A nanobody against a tetratricopeptide repeat protein

A tyrosine projected from a largely helical surface of the target, a tetratricopeptide repeat protein from Anaerolineae, and was cradled by the nanobody's framework and its third binding loop, CDR3. All structures described here, and all gains, losses and unchanged results, were computed rather than measured.

The target sequence was: MITEAMLGPDHPHTATSLNKLAILCYYESDYKSAAELMRRALSIYEAVLGADHPDSRSSRESLRVIVAKLEAGTADS

The starting nanobody, numbered sequentially along its chain and not by an antibody scheme, was: EVQLVESGGGLVQAGGSLRLFCAASGFTVSNYDIAWLRQAPGKRREWVALIGDDGILLYADSVKDRFTISRDNAKNTVSLQMNSLKPEDTAIYFCARLADNEFDLWGQGTQVTVSS

A model of the two together, with the target as the first chain:
């Protein structure tokens, strides 16, 4: 949140900031925050760069990995 | 062949300042995301600051407005200026390279001790 406030929501680096912050959250095992941030980053990347752009593809793969960790941690069974 | 080496750690009084350096060899720092992380005794390693290959700067809430990460491309180094230091900033500080969603290269760490 504070990093977004410093950069502003209309800053051209918003998607890149969200992606990097998601990876940092993932490193600290905060998979819920990581997934939330990566979904937002991916949405912007796809809209701005297209689905096949390397950044969009990397972000999408990262989201898959994060969600797998989150589901493993939240699954009761 | 590829290395990160931290320096600049030491003992400092609360309220003081310290500047850490992360020197890279075998690769160009401006082509990668470089982060500072720290680990206090008995705690998990936590990220502190990141400078992106695109110039993005990220700071953990606990250090925002006190720490400044910067890059010197001519020296191939990343620095962390730490101001208004508190005892809770005491930790081993590591620089690390973030590539492909993974910290794939770590320095040895440098000790920062903030006395009250």
């Amino acid at each position: 949140m504070i990093t977004e406030a410093m950069l502003g929501p209309d800053h051209p680096h918003t998607a890149t900031s969200l992606n990097k912050l998601a990876i940092l959250c993932y490193y600290e095992s905060d998979y819920k925050s990581a997934a939330e941030l990566m979904r937002r980053a991916l949405s912007i990347y796809e809209a701005v760069l297209g689905a096949d752009h390397p950044d969009s593809r990397s972000s999408r793969e990262s989201l898959r990995v994060i969600v797998a960790k989150l589901e493993a941690g939240t699954a009761d069974s | 062949e590829v290395q990160l080496v931290e320096s600049g750690g030491g003992l400092v009084q609360a309220g003081g300042s310290l500047r850490l350096f992360c020197a890279a060899s075998g690769f160009t720092v401006s082509n990668y995301d470089i982060a500072w992380l720290r680990q206090a005794p008995g705690k998990r390693r936590e990220w502190v600051a990141l400078i992106g290959d695109d110039g993005i700067l990220l700071y953990a809430d606990s250090v925002k407005d006190r720490f400044t990460i910067s890059r010197d491309n001519a020296k191939n180094t990343v620095s962390l200026q730490m101001n208004s230091l508190k005892p809770e900033d005491t930790a081993i500080y590591f620089c690390a390279r973030l590539a492909d969603n993974e910290f794939d290269l770590w320095g040895q760490g440098t000790q920062v001790t903030v006395s009250s």

That tyrosine, Tyr27, lay against the binder's Leu37, Arg45, Phe103 and Trp106. Nearby, the binder's Trp47 covered target Leu21, Leu24 and Glu28, while CDR1 and CDR2 faced the stretch around target Lys20. Each design made one swap in the template, the best sequence so far, and was compared with it.

With lysine in place of Asp33, in the binder's CDR1, there was reason to expect much weaker binding. The aspartate had rested against target Lys20 and formed a salt bridge with it, whereas the variant could not be placed reliably on the target. Reversing the charge presumably turned an attraction into a repulsion.

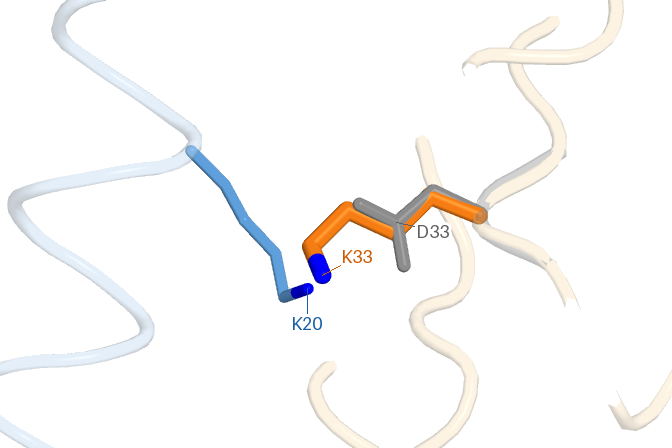
Lysine (orange) in place of binder Asp33 (gray) beside target Lys20 (blue), with the variant laid onto the template's pose. Only one of the repeated predictions is pictured each time, with dashes for its possible hydrogen bonds; the text goes by what most predictions agree on, which may be fewer bonds.

Under valine in place of Leu58, in CDR2, the predicted interface became weaker. Leucine had touched both Lys20 and Leu21 of the target, but valine kept only Leu21. Being one carbon shorter, it probably could not reach the hydrocarbon stem of the lysine, which offers a packing surface of its own.

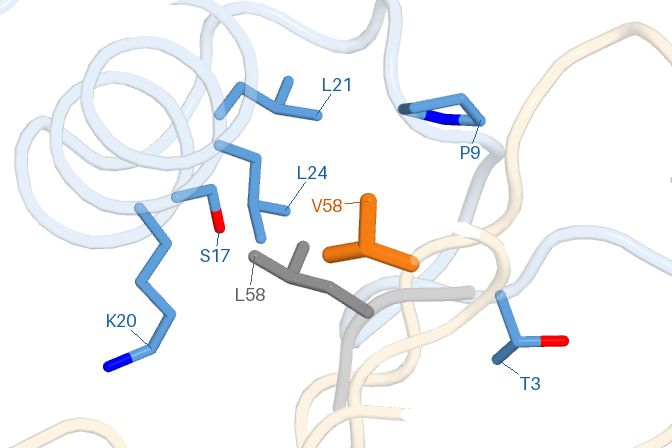
Valine in place of binder Leu58, with target Ser17, Lys20, Leu21 and Leu24.

With valine in place of Asp54, also in CDR2, modelled binding was impaired. The aspartate had only grazed target Thr16 and Lys20, and valine merely brushed His13. So little packing was involved that the loss may instead reflect the removal of a negative charge near Lys20.

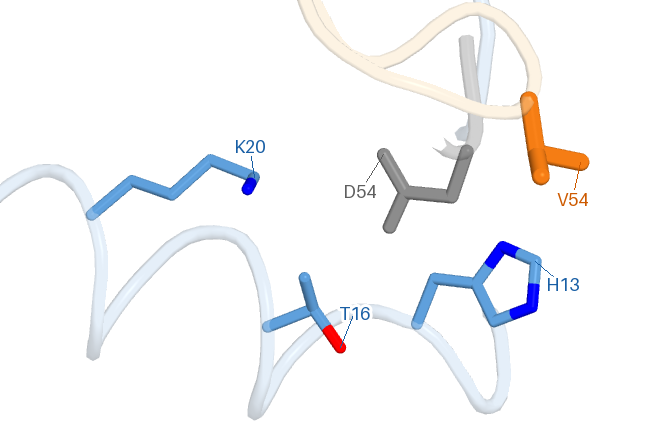
Valine in place of binder Asp54, with target His13, Thr16 and Lys20.

The computed affinity of the design with serine in place of Asp54 came out behind the template's. Serine gave up the faint contacts with target Thr16 and Lys20 and made no lasting ones. A small, polar but uncharged side chain was apparently no substitute for the acid.

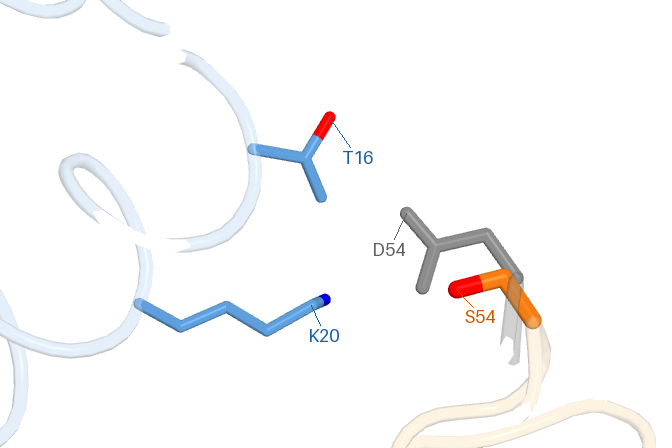
Serine in place of binder Asp54, with target Thr16 and Lys20.

Phenylalanine in place of Leu50, in CDR2, was expected to weaken binding. The ring retained leucine's contact with target Leu24 and added Lys20, but elsewhere the binder's Asn101 lost its hydrogen bond to target Ser62. The extra bulk may have shifted the nanobody, so that a local gain carried a distant cost.

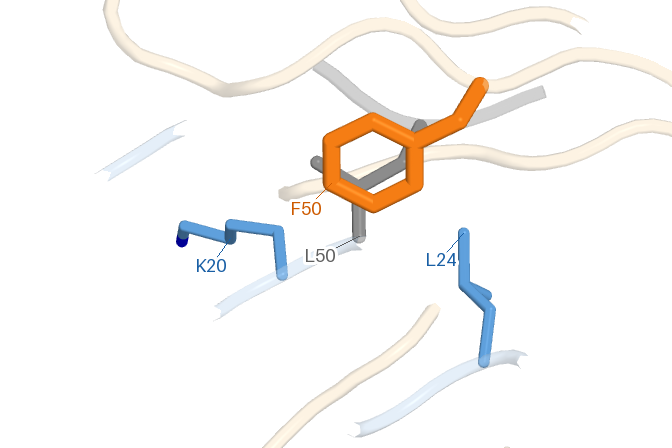
Phenylalanine in place of binder Leu50, with target Lys20 and Leu24.

Under threonine in place of Ile56, in CDR2, the predicted interface was neither stronger nor weaker. Isoleucine had lain against target Thr16 and Ser17, while threonine leaned on Lys20. Both side chains are compact and branched at the beta carbon, and one set of contacts seemingly made up for the other. The template kept isoleucine.

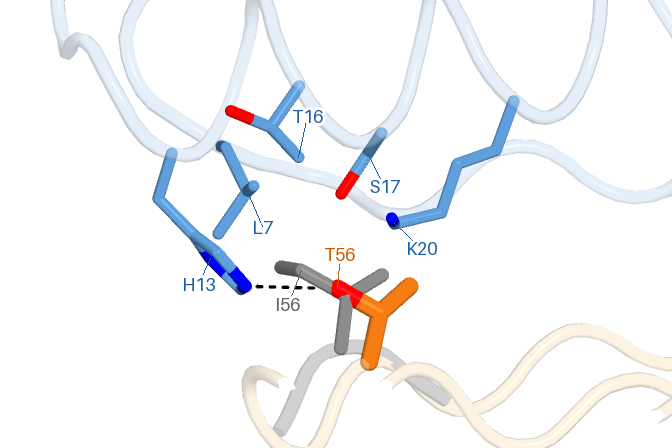
Threonine in place of binder Ile56, with target His13, Thr16, Ser17 and Lys20.

With glutamate in place of the binder's Asp33, modelled binding was severely impaired. Although the charge was conserved, no dependable pose emerged to replace the one in which aspartate paired with target Lys20. This suggested that the salt bridge needed the right length as well, with little room for an extra methylene group.

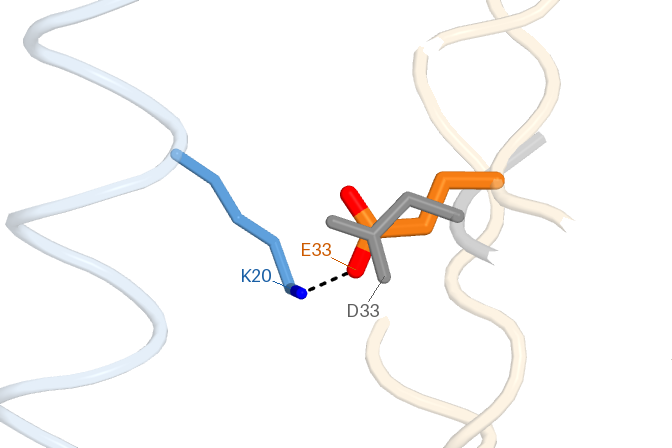
Glutamate in place of binder Asp33, with target Lys20.

The design with asparagine in place of the binder's Asp54 fell behind the template in predicted affinity. Asparagine still skimmed target Thr16 and Lys20, and His13 too. Since it has nearly the shape of aspartate but is neutral, the result pointed to charge as the likely feature missing from all three replacements here.

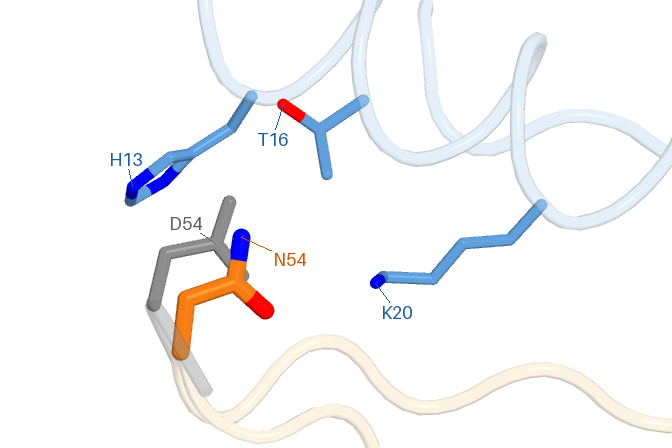
Asparagine in place of binder Asp54, with target His13, Thr16 and Lys20.

There was reason to expect weaker binding with histidine in place of the binder's Ile56. Where isoleucine had sat on target Thr16 and Ser17, the variant's position was too uncertain to assign contacts. A flat, rigid ring may fit this spot less readily than a compact branched side chain.

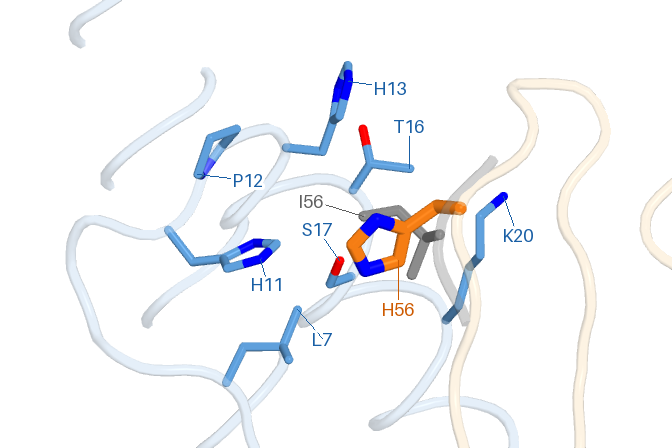
Histidine in place of binder Ile56, with target His13, Thr16, Ser17 and Lys20.

Under serine in place of the binder's Leu58, the computed interface became far weaker. The model no longer settled on a trustworthy arrangement. Serine is both short and polar, and it probably supplied little of the nonpolar cover that leucine had given target Lys20 and Leu21.

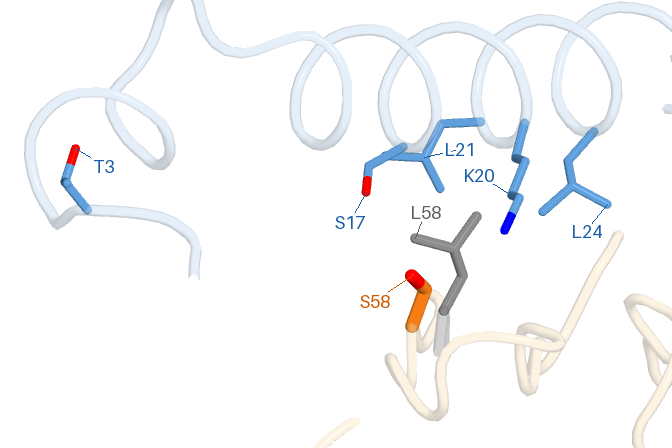
Serine in place of binder Leu58, with target Ser17, Lys20, Leu21 and Leu24.

With phenylalanine in place of Tyr59, in CDR2, predicted binding was preserved. Neither ring made persistent contact with the target, so removing the hydroxyl presumably cost the interface nothing. The swap was not carried forward.

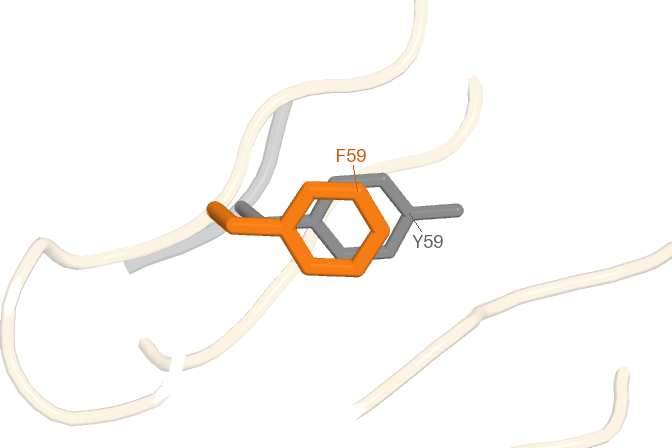
Phenylalanine in place of binder Tyr59, with no target residue near enough to draw.

The modelled affinity with histidine in place of the binder's Asp33 came out far behind the template's. Again no credible pose was found. Histidine is bulkier and lacks the negative charge that had met target Lys20, consistent with a position that demanded a short acid.

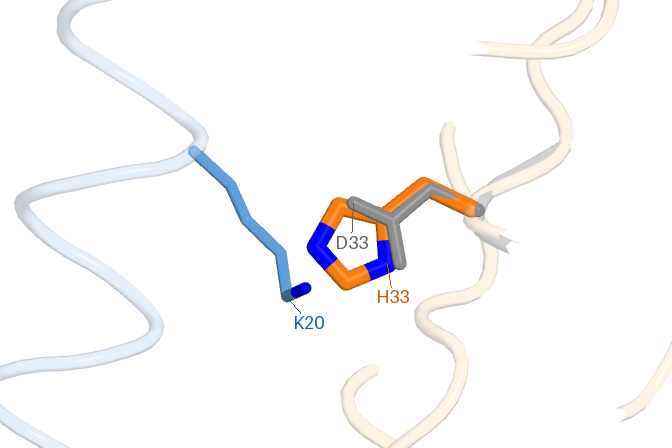
Histidine in place of binder Asp33 beside target Lys20, with the variant laid onto the template's pose.

Isoleucine in place of the binder's Leu50 was expected to make binding much weaker. Leucine had nestled against target Leu24, but its isomer left the complex poorly defined. Branching closer to the backbone may have spoiled the fit; together with the phenylalanine result, this suggested that hydrophobicity alone was insufficient here.

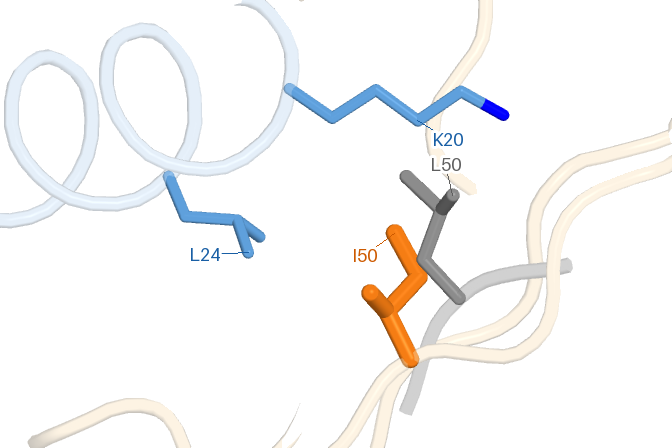
Isoleucine in place of binder Leu50, with target Lys20 and Leu24.

Under phenylalanine in place of Leu57, in CDR2, the predicted interface held about the same strength. Although both its neighbors in the chain touched the target, neither side chain at this position did so consistently, which probably explained the tolerance. Leucine stayed in the template.

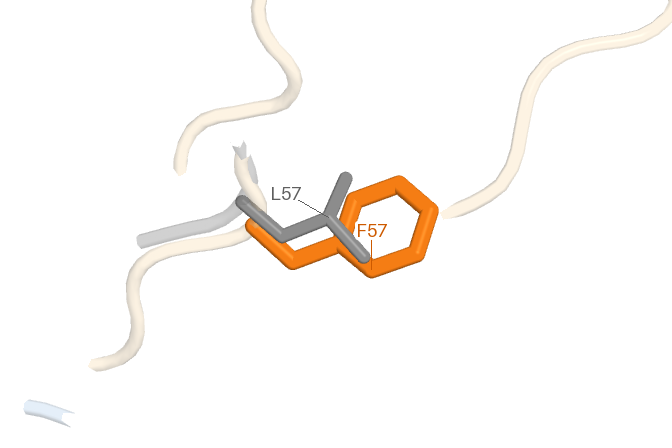
Phenylalanine in place of binder Leu57, with no target residue near enough to draw.

With glutamine in place of the binder's Leu58, computed binding was impaired. The variant could not be docked with confidence. Glutamine has the length that valine and serine lacked, but its polar amide was likely a poor partner for target Leu21 and the stem of Lys20. Both reach and nonpolar character seemed to matter.

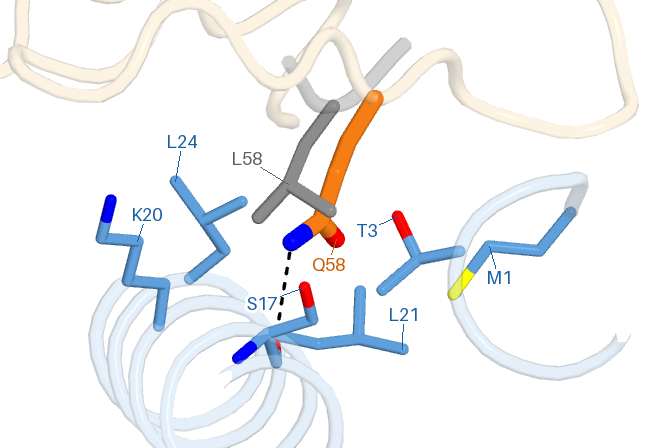
Glutamine in place of binder Leu58, with target Ser17, Lys20, Leu21 and Leu24.

The design with tryptophan in place of the binder's Ile56 trailed the template in expected affinity. As with histidine, its placement was uncertain, so no contacts could be compared with isoleucine's on target Thr16 and Ser17. The position appeared to accept compact side chains more readily than rings.

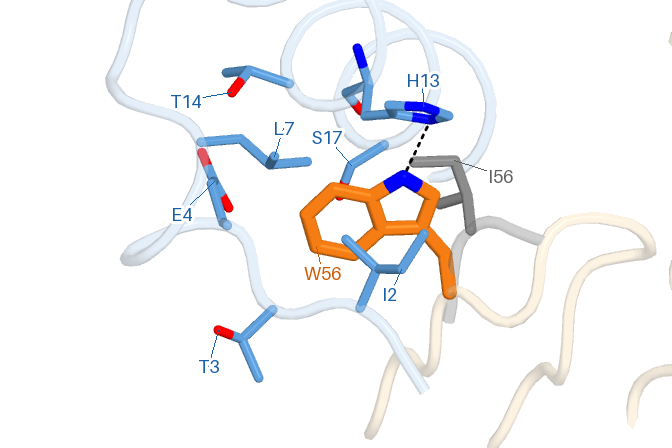
Tryptophan in place of binder Ile56, with target Leu7, His13, Thr14 and Ser17.

There was reason to expect stronger binding with leucine in place of Asn101, in CDR3. Asparagine had touched target Ile23 and formed a hydrogen bond with Ser62. Leucine surrendered that bond but pressed against Ile23, Tyr26, Ser62 and Val65. Covering this mostly nonpolar patch probably outweighed the lost polar interaction, and the design became the template.

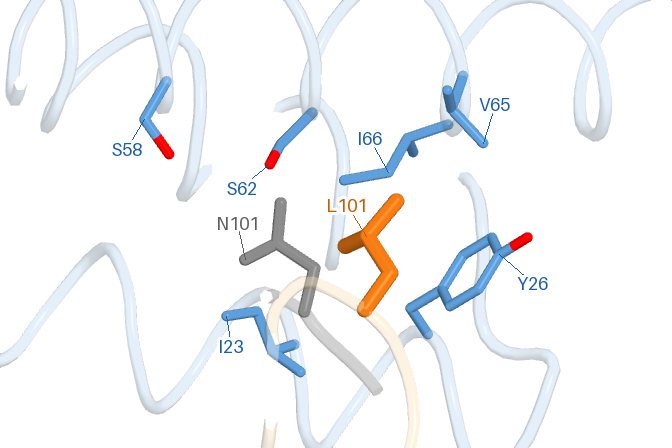
Leucine in place of binder Asn101, with target Ile23, Tyr26, Ser62, Val65 and Ile66.

Under glycine in place of Asp100, next to the new leucine in CDR3, the predicted interface became stronger. Both residues only grazed target Ile23, so the contacts did not explain the gain. Glycine may have let the loop bend more comfortably, or removed an unhelpful charge beside a nonpolar patch. This swap joined Leu101 in the template.

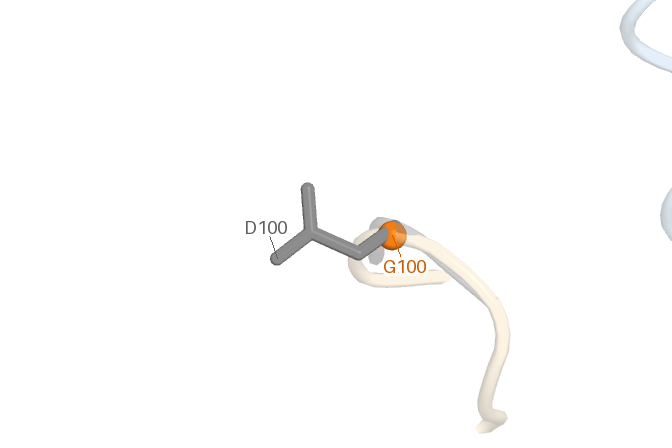
Glycine in place of binder Asp100, with no target residue near enough to draw.

With proline in place of the binder's Gly100, modelled binding was impaired. Proline kept the light touch on target Ile23 and also brushed Ser62, but the binder's Leu101 lost its contact with Ile23. The proline ring restricts the backbone and may have drawn the neighboring leucine out of position, so glycine was retained.

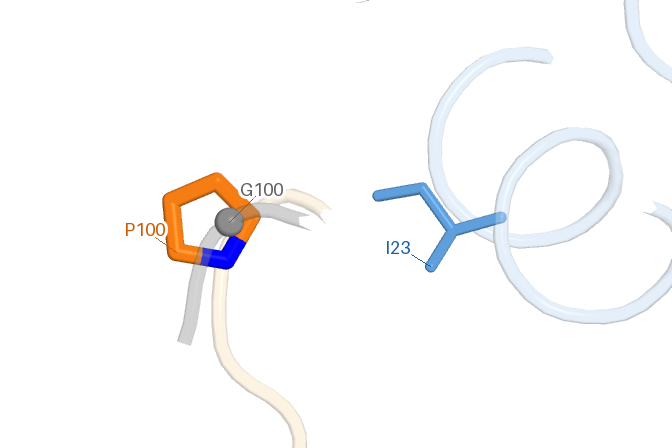
Proline in place of binder Gly100, with target Ile23.

The best design overall thus carried glycine in place of Asp100 and leucine in place of Asn101. It was predicted to bind far better than the starting nanobody, although confidence in its modelled interface was only moderate.

Its sequence was: EVQLVESGGGLVQAGGSLRLFCAASGFTVSNYDIAWLRQAPGKRREWVALIGDDGILLYADSVKDRFTISRDNAKNTVSLQMNSLKPEDTAIYFCARLAGLEFDLWGQGTQVTVSS

In this complex the binder's Leu101 also reached target Ile66. The binder's Asp53 joined Asp33 in forming a salt bridge with target Lys20, and its Arg45 formed a hydrogen bond with target Tyr27.

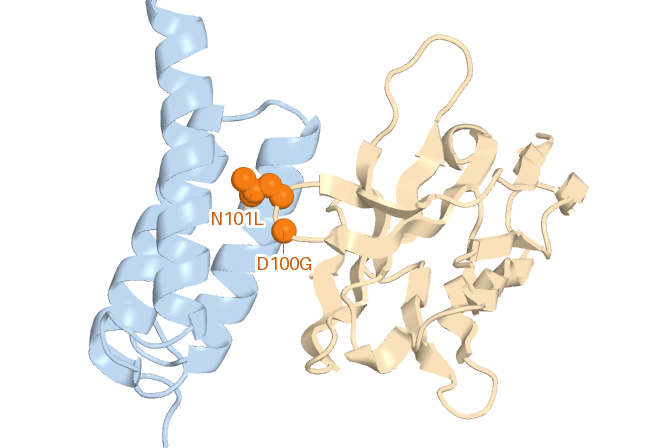
The whole final complex, with the target pale blue, the binder pale orange and the changed positions, Gly100 and Leu101, as orange spheres.

For this target, the predictions favored a binder that met Lys20 with short acids and covered the adjoining nonpolar surface with closely fitting side chains. Binder position 33 needed aspartate, with even glutamate disfavored, and position 54 did better with aspartate than with neutral residues. Leucine was preferred at 50, against target Leu24, and at 58, against target Lys20 and Leu21; other shapes at either position, and polar groups at 58, were best avoided. Position 56 accepted isoleucine or threonine but neither ring tried, while 57 and 59 tolerated phenylalanine without benefit. The binder's Leu37, Arg45, Trp47, Leu98, Phe103 and Trp106 also carried contacts, but were never varied. In CDR3, the predictions favored leucine at 101 on the patch formed by target Ile23, Tyr26, Val65 and Ile66, preceded at 100 by flexible glycine rather than aspartate or proline.